# Reading a minibinder interface, mutation by mutation

The target was an iron-sulfur cluster assembly accessory protein from Mariprofundus, possibly a single domain of it. Its binding site consisted mainly of strands, with contributions from helical and loop residues.

Target sequence: MDRQIDIELTEAAIARVHKLVSDAGKAGLSLAVRPAGCSGLEYVMDLADAAKESDLVQSYDGFDLYVDAESYASALTGLKLDFQQDALSSAFVYHNPNQEGACGCGESFSVK

Starting minibinder, 65 residues: PIETISAAEFRARYGEAMDMLVTVIGPDKNGNRRFLFRYYDGDRSYTVRYWFDKNGNAHFREEEN

This is the structural model for those sequences.
């Protein structure tokens, strides 16, 4: 079965990742979740030179998206990653259908 | 512990790191949107979590990973 990763990057996110990967001389964007101090999860986003053995890979023009398979199954399926920029800041924004809400501390999220 | 400085001082301290992989984490129970970035200093890495108040100050915590 040819697997398709159910994660969407908006055009803004694609352009930003392409620039960052190119400027850093990396191959792609790595995406995972990890436990966070409020008994929830936090997103882990990093630039990477290669996929890990457990990564799901989706190719874009100029970079690859590497997604931790365990994170994908538990928390990232259906994620839409956007990039938003205004005069004061720029940040990647997660629109995640799995997200139940932020914990009371505002530093992590929980999944359904 | 949480530090508080002006937004301008915060950007002066962290501006280069803030231009890379900043993410928004969801609003806390008081409605404050929280921001996160990581940076590296040699083999050591740090996470900075921050938000801005209505008075133009940044509240932040830096932790080594």
């Amino acid at each position: 079965m040819d697997r398709q990763i159910d994660i969407e990057l908006t055009e803004a996110a694609i352009a930003r990742v392409h620039k960052l990967v190119s400027d850093a001389g990396k191959a792609g964007l790595s995406l995972a979740v990890r436990p966070a101090g409020c008994s929830g999860l936090e997103y882990v986003m990093d630039l990477a030179d290669a996929a890990k053995e457990s990564d799901l890979v989706q190719s874009y023009d100029g970079f690859d998206l590497y997604v931790d398979a365990e994170s994908y199954a538990s928390a990232l399926t259906g994620l839409k990653l956007d990039f938003q920029q205004d005069a004061l800041s720029s940040a990647f924004v997660y629109h995640n259908p799995n997200q139940e809400g932020a914990c009371g501390c505002g530093e992590s999220f929980s999944v359904k | 512990p949480i530090e508080t400085i002006s937004a301008a001082e915060f950007r002066a301290r962290y501006g280069e790191a803030m231009d890379m992989l900043v993410t928004v984490i969801g609003p806390d129970k008081n409605g404050n949107r929280r921001f996160l970035f990581r940076y590296y200093d040699g083999d050591r890495s740090y996470t900075v979590r921050y938000w801005f108040d209505k008075n133009g100050n940044a509240h932040f915590r830096e932790e080594e990973n």

In the starting design, a loop and the second strand of the binder lay against the target, with binder Val22 and Val24 making backbone hydrogen bonds to target Phe92. Each trial mutated the best design so far, called the baseline, and was compared with it. All structures and outcomes, whether gains, losses or ties, were computed rather than measured.

## Trial 1: V22A and I25V

Together, V22A and I25V left predicted binding about the same, and neither was kept. In the binder's loop, Ala22 preserved valine's contact with target Ala91 and its backbone hydrogen bond to Phe92. On the second strand, Val25 still met target Gly106 and Glu107 and added Ser108. Elsewhere, binder Arg38 gained contact with target Val44, while binder Leu21 lost target Phe92.

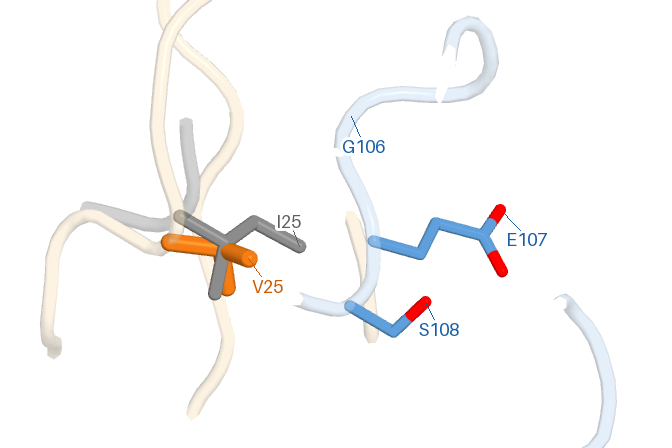
I25V near target Gly106, Glu107 and Ser108, with the old side chain gray, the new one orange and target residues blue. Dashes in these pictures mark polar contacts in a single prediction; a bond that most other predictions lack is treated as absent in the text.

## Trial 2: L21K

L21K was predicted to weaken binding and was dropped. Leu21, in the binder's loop, had nestled against target Met45, Asp46, Leu47 and Phe92. The lysine variant could not be placed reliably, but a plausible inference is that this largely nonpolar patch accommodated a charge poorly.

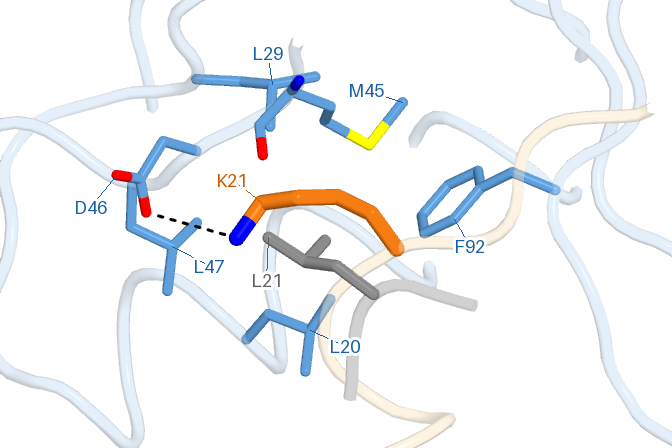
L21K among target Leu20, Leu29, Met45, Asp46, Leu47 and Phe92.

## Trial 3: G26I

G26I performed on a par with the baseline in silico and was not retained. Gly26, on the binder's second strand, had only grazed target Ala102 and Gly106. Isoleucine added bulk and restricted the backbone, but its modelled position was too uncertain to interpret.

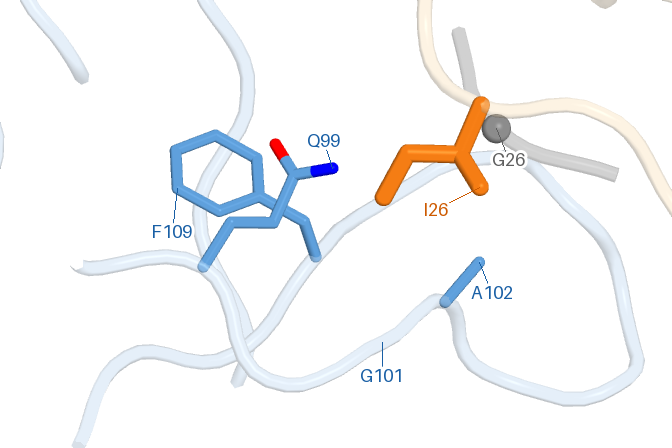
G26I with target Gln99, Gly101, Ala102 and Phe109.

## Trial 4: R38D

R38D made no appreciable difference to predicted binding, so the baseline stood. Arg38, on the binder's third strand, had sat near the similarly charged target Arg34. Aspartate removed that pairing but found no lasting partner. Binder Ile25 also lost contact with target Glu107, and binder Arg34 with target Gly106, perhaps offsetting any relief from repulsion.

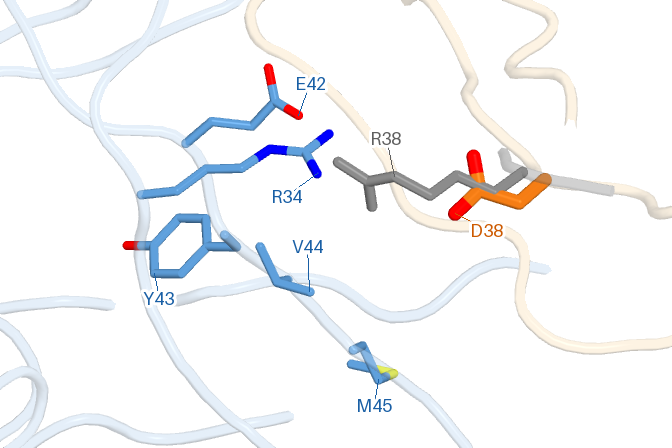
R38D beside target Arg34, Glu42, Tyr43, Val44 and Met45.

## Trial 5: V22P

V22P roughly matched the baseline in silico and was set aside. Binder Val22 had touched target Ala91 and hydrogen-bonded to the Phe92 backbone. Proline cannot donate a backbone hydrogen bond, so a penalty might have been expected. Without a dependable structure, the tie remained unexplained.

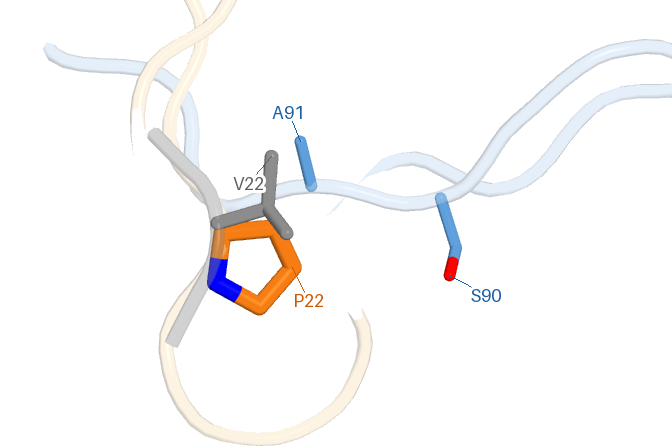
V22P next to target Ser90 and Ala91.

## Trial 6: V24Y

V24Y was predicted to strengthen binding greatly and became the baseline. On the binder's second strand, Tyr24 kept valine's backbone hydrogen bond to target Phe92 and its contact with Val93. Binder Arg34 shifted its hydrogen bond from the backbone of target Cys105 to that of Gly106, against which it no longer packed, and binder Ile25 lost target Glu107.

These contacts did not readily explain so large a gain. The broad aromatic ring may have covered the target's strand more fully than valine did.

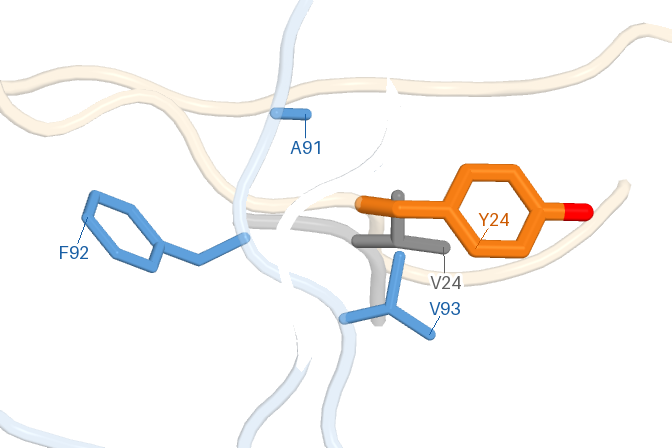
V24Y alongside target Ala91, Phe92 and Val93.

## Trial 7: F35V and R49Y

The pair F35V and R49Y underperformed severely in silico and was discarded. On the binder's third strand, Phe35 had rested on target Ser89 and Ala91; on its fourth, Arg49 had formed salt bridges with target Glu42 and Glu107. No trustworthy arrangement emerged for the variant. Losing the ring, the positive charge or both could have been responsible.

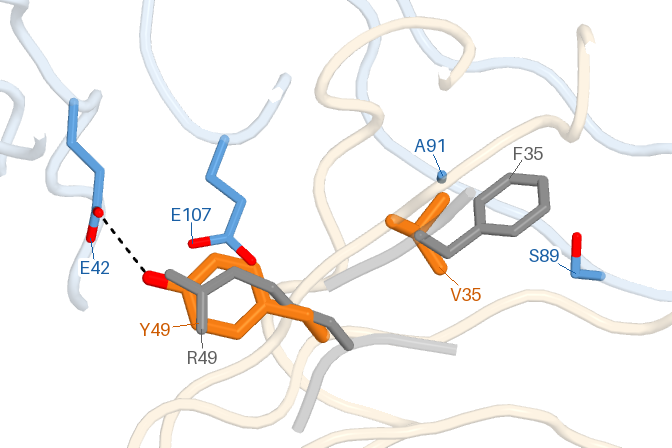
R49Y and F35V with target Glu42, Ser89, Ala91 and Glu107.

## Trial 8: M20Q and G56L

Combining M20Q with G56L outperformed the baseline in silico, and both were carried forward. On the binder's fifth strand, Gly56 had made no persistent contact, whereas Leu56 reached target Leu88. In the binder's loop, Met20 had leaned on target Leu20, while Gln20 merely brushed target Arg16, Leu20 and Phe92. Binder Arg49 lost its salt bridge to target Glu42. The new hydrophobic contact seemed the likelier benefit, although neither mutation was tested alone.

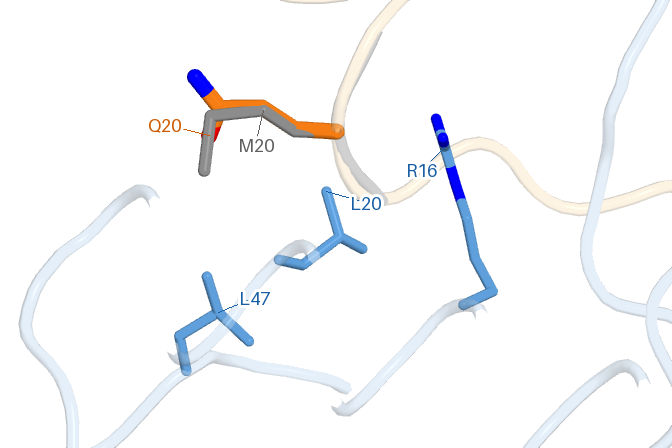
M20Q near target Arg16, Leu20 and Leu47.

## Trial 9: F52M and L56T

With F52M and L56T, predicted binding weakened, and the baseline stayed. Binder Phe52, on the fourth strand, and Leu56 had both touched target Leu88; neither replacement did so consistently. Binder Arg11 also lost its hydrogen bond to that residue's backbone, although binder Arg49 regained target Glu42. The result suggested that the target's loop leucine preferred bulky hydrophobic neighbors to flexible methionine and small, polar threonine.

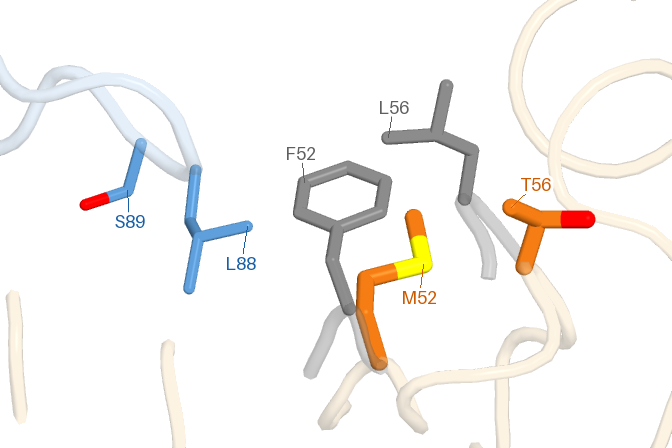
F52M and L56T beside target Leu88 and Ser89.

## Trial 10: Q20F and T23V

Q20F and T23V were jointly predicted to strengthen binding and entered the baseline. Binder Phe20 replaced glutamine's glancing contacts with packing against target Leu20 and Leu47, a natural setting for a nonpolar ring. On the binder's second strand, Val23 touched target Tyr94 as threonine had. The contacts pointed toward position 20, but the credit could not be divided.

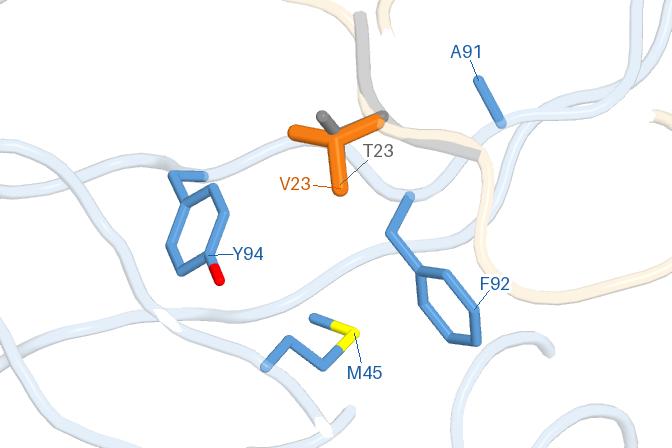
T23V with target Met45, Ala91, Phe92 and Tyr94.

## Trial 11: D19W and Y40H

D19W with Y40H underperformed by a wide margin in silico, and neither was kept. Asp19, in the binder's first helix, had made a backbone hydrogen bond to target Arg16, while Trp19 held no stable contact. On the binder's third strand, Tyr40 had no regular partner in this baseline, and His40 only skimmed target Asp46. Binder Arg34 gained a hydrogen bond to the backbone of target Cys105. Losing the bond and negative charge near target Arg16 was one possible cause.

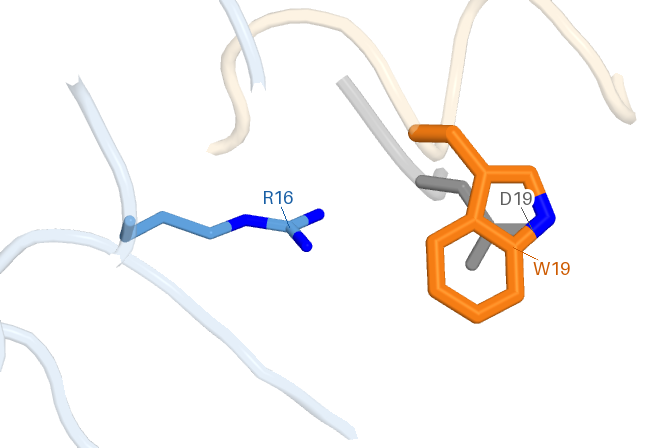
D19W and target Arg16.

## Trial 12: F35L

F35L was predicted to weaken binding sharply and was rejected. Binder Phe35 had lain against target Ser89 and Ala91, which leucine scarcely reached, and binder Arg34 lost its hydrogen bond to the backbone of target Gly106. Since leucine is also hydrophobic, this single mutation suggested that the ring's reach and flat shape mattered against such small target residues.

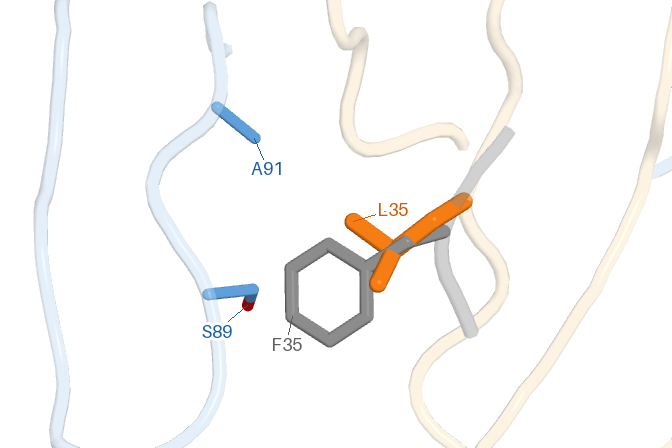
F35L facing target Ser89 and Ala91.

## Trial 13: V22Y

V22Y heavily underperformed the baseline in silico, so valine stayed. The model gave no reliable picture of whether binder Tyr22 preserved the contact with target Ala91 or the backbone bond to Phe92. Given the earlier ties involving alanine and proline, the position probably lacked room for a large ring.

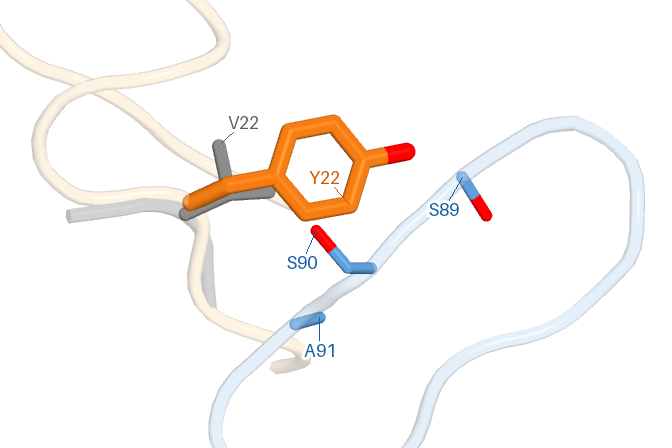
V22Y near target Ser89, Ser90 and Ala91.

## Trial 14: F20I and P27V

Predicted binding weakened greatly with F20I and P27V, and both were dropped. Binder Phe20 had pressed against target Leu20 and Leu47, whereas Ile20 made only faint contacts there. Binder position 27, on the second strand, engaged the target with neither side chain. Binder Leu21 and Val23 gained nonpolar contacts, but binder Arg34 and Arg49 lost their links to target Gly106 and Glu107, respectively. Isoleucine may have filled the ring's space poorly, or removing proline may have altered the backbone.

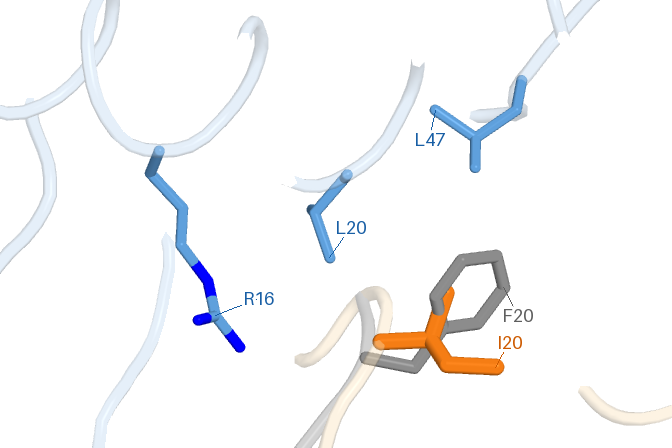
F20I among target Arg16, Leu20 and Leu47.

## Trial 15: V23D

V23D outperformed the baseline in silico and was adopted. Binder Asp23 retained valine's contact with target Tyr94 and added a hydrogen bond to it, a plausible source of the gain because carboxylates pair well with tyrosine hydroxyls. Binder Arg38 also gained a hydrogen bond to the backbone of target Tyr43, and binder Arg49 a salt bridge with target Glu42. Binder Arg11 lost its bond to target Leu88.

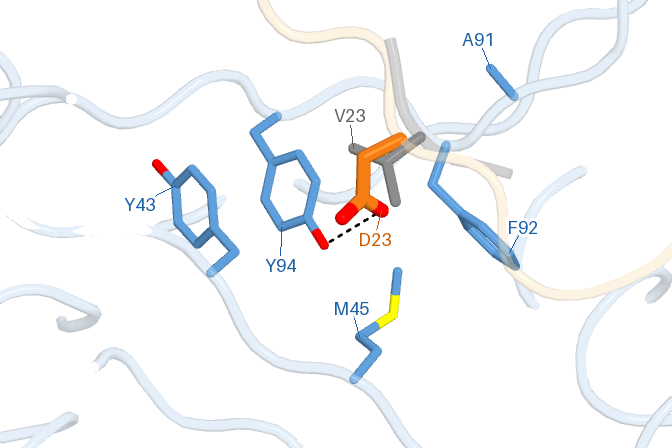
V23D with target Tyr43, Met45, Ala91, Phe92 and Tyr94.

## Trial 16: F35L and R61P

F35L plus R61P was predicted to weaken binding drastically, leaving the baseline unchanged. The mutations removed the binder's ring over target Ser89 and Ala91 and its fifth-strand salt bridge to target Glu107. The resulting geometry was uncertain. Proline often disrupts strands, but F35L had already been very costly alone, so any additional harm from R61P was unknown.

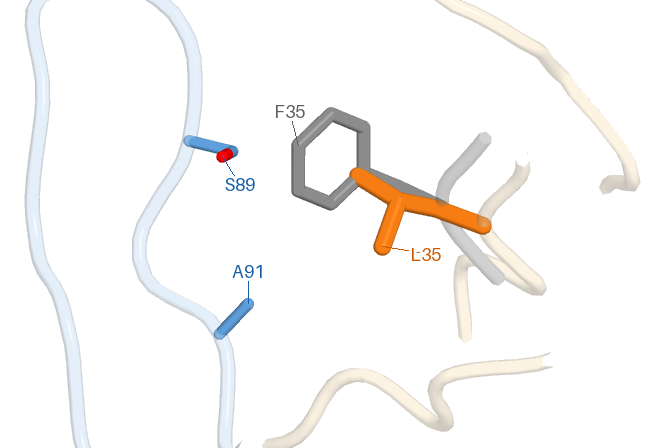
F35L beside target Ser89 and Ala91.

## Trial 17: A7R and L21F

The variant carrying A7R and L21F greatly underperformed in silico and was not kept. In the binder's first helix, Arg7 remained at the fringe of target Leu88, much like alanine. Binder Phe21 kept leucine's contacts with target Leu20, Met45, Asp46 and Phe92 and added Leu29 and Leu47. The contacts therefore did not explain the loss; crowding by the ring or an effect of the added charge remained possible.

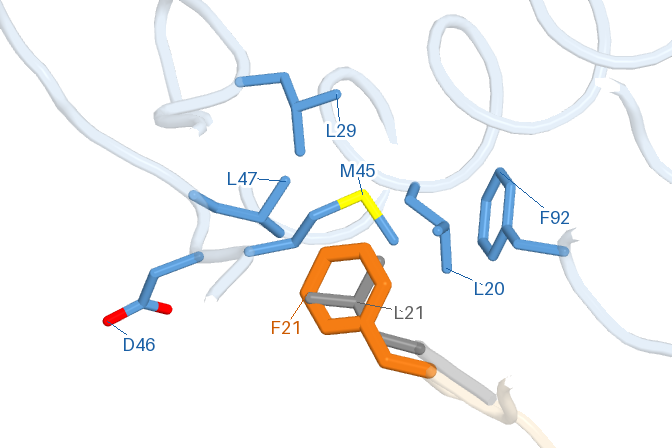
L21F among target Leu20, Leu29, Met45, Asp46, Leu47 and Phe92.

## Trial 18: V22A and D23Q

V22A and D23Q together were predicted to weaken binding, and the baseline held. Binder Ala22 preserved valine's contacts, Gln23 still touched and hydrogen-bonded to target Tyr94, and binder Phe20 regained target Leu20, so no lost contact accounted for the outcome. Neutral glutamine may have accepted a hydrogen bond less effectively than aspartate, although V22A could also have contributed.

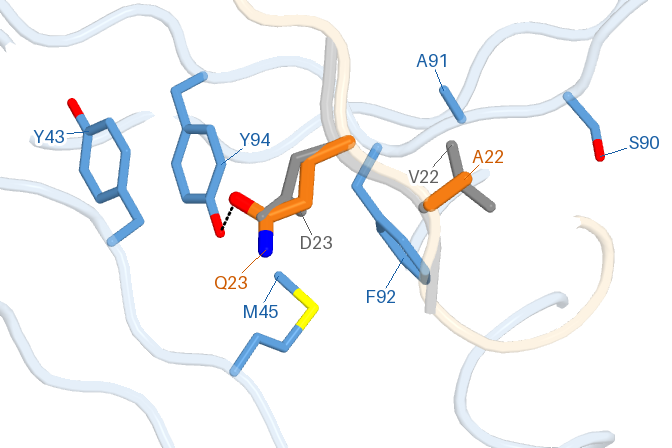
D23Q and V22A with target Tyr43, Met45, Ser90, Ala91, Phe92 and Tyr94.

## The final design

The best design came from trial 15. It differed from the start by M20F, T23D, V24Y and G56L, far outperformed it in silico, and had a confidently predicted interface.

Final sequence: PIETISAAEFRARYGEAMDFLVDYIGPDKNGNRRFLFRYYDGDRSYTVRYWFDKNLNAHFREEEN

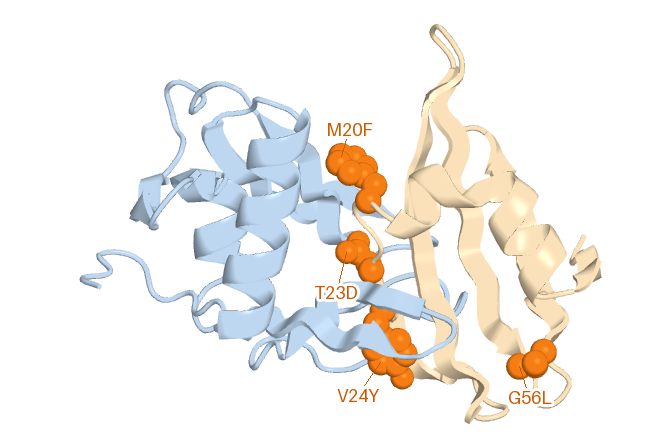
The whole final complex, with the target pale blue, the binder pale orange and side chains that differ from the start as orange spheres.

## What this target wants from a binder

The predictions favored backbone pairing of binder positions 22 and 24 with target Phe92, using a compact side chain at 22 and tyrosine at 24. They also favored aspartate at 23, facing target Tyr94, leucine at 21, against the patch around target Met45, and phenylalanine at 35, over target Ser89 and Ala91. Single mutations supported each of these side-chain choices.

Paired mutations gave less direct support for binder Phe20 near target Leu47, binder Phe52 and Leu56 around target Leu88, and binder Asp19 beside target Arg16. The modelled interface also matched binder Arg49 and Arg61 with target Glu42 and Glu107, though their value was never isolated.

The predictions argued against lysine at binder position 21, a large ring at 22 and smaller aliphatic residues at 35. More tentatively, they disfavored tryptophan at 19, isoleucine at 20, glutamine at 23 and phenylalanine at 21, even though that phenylalanine touched more of the target.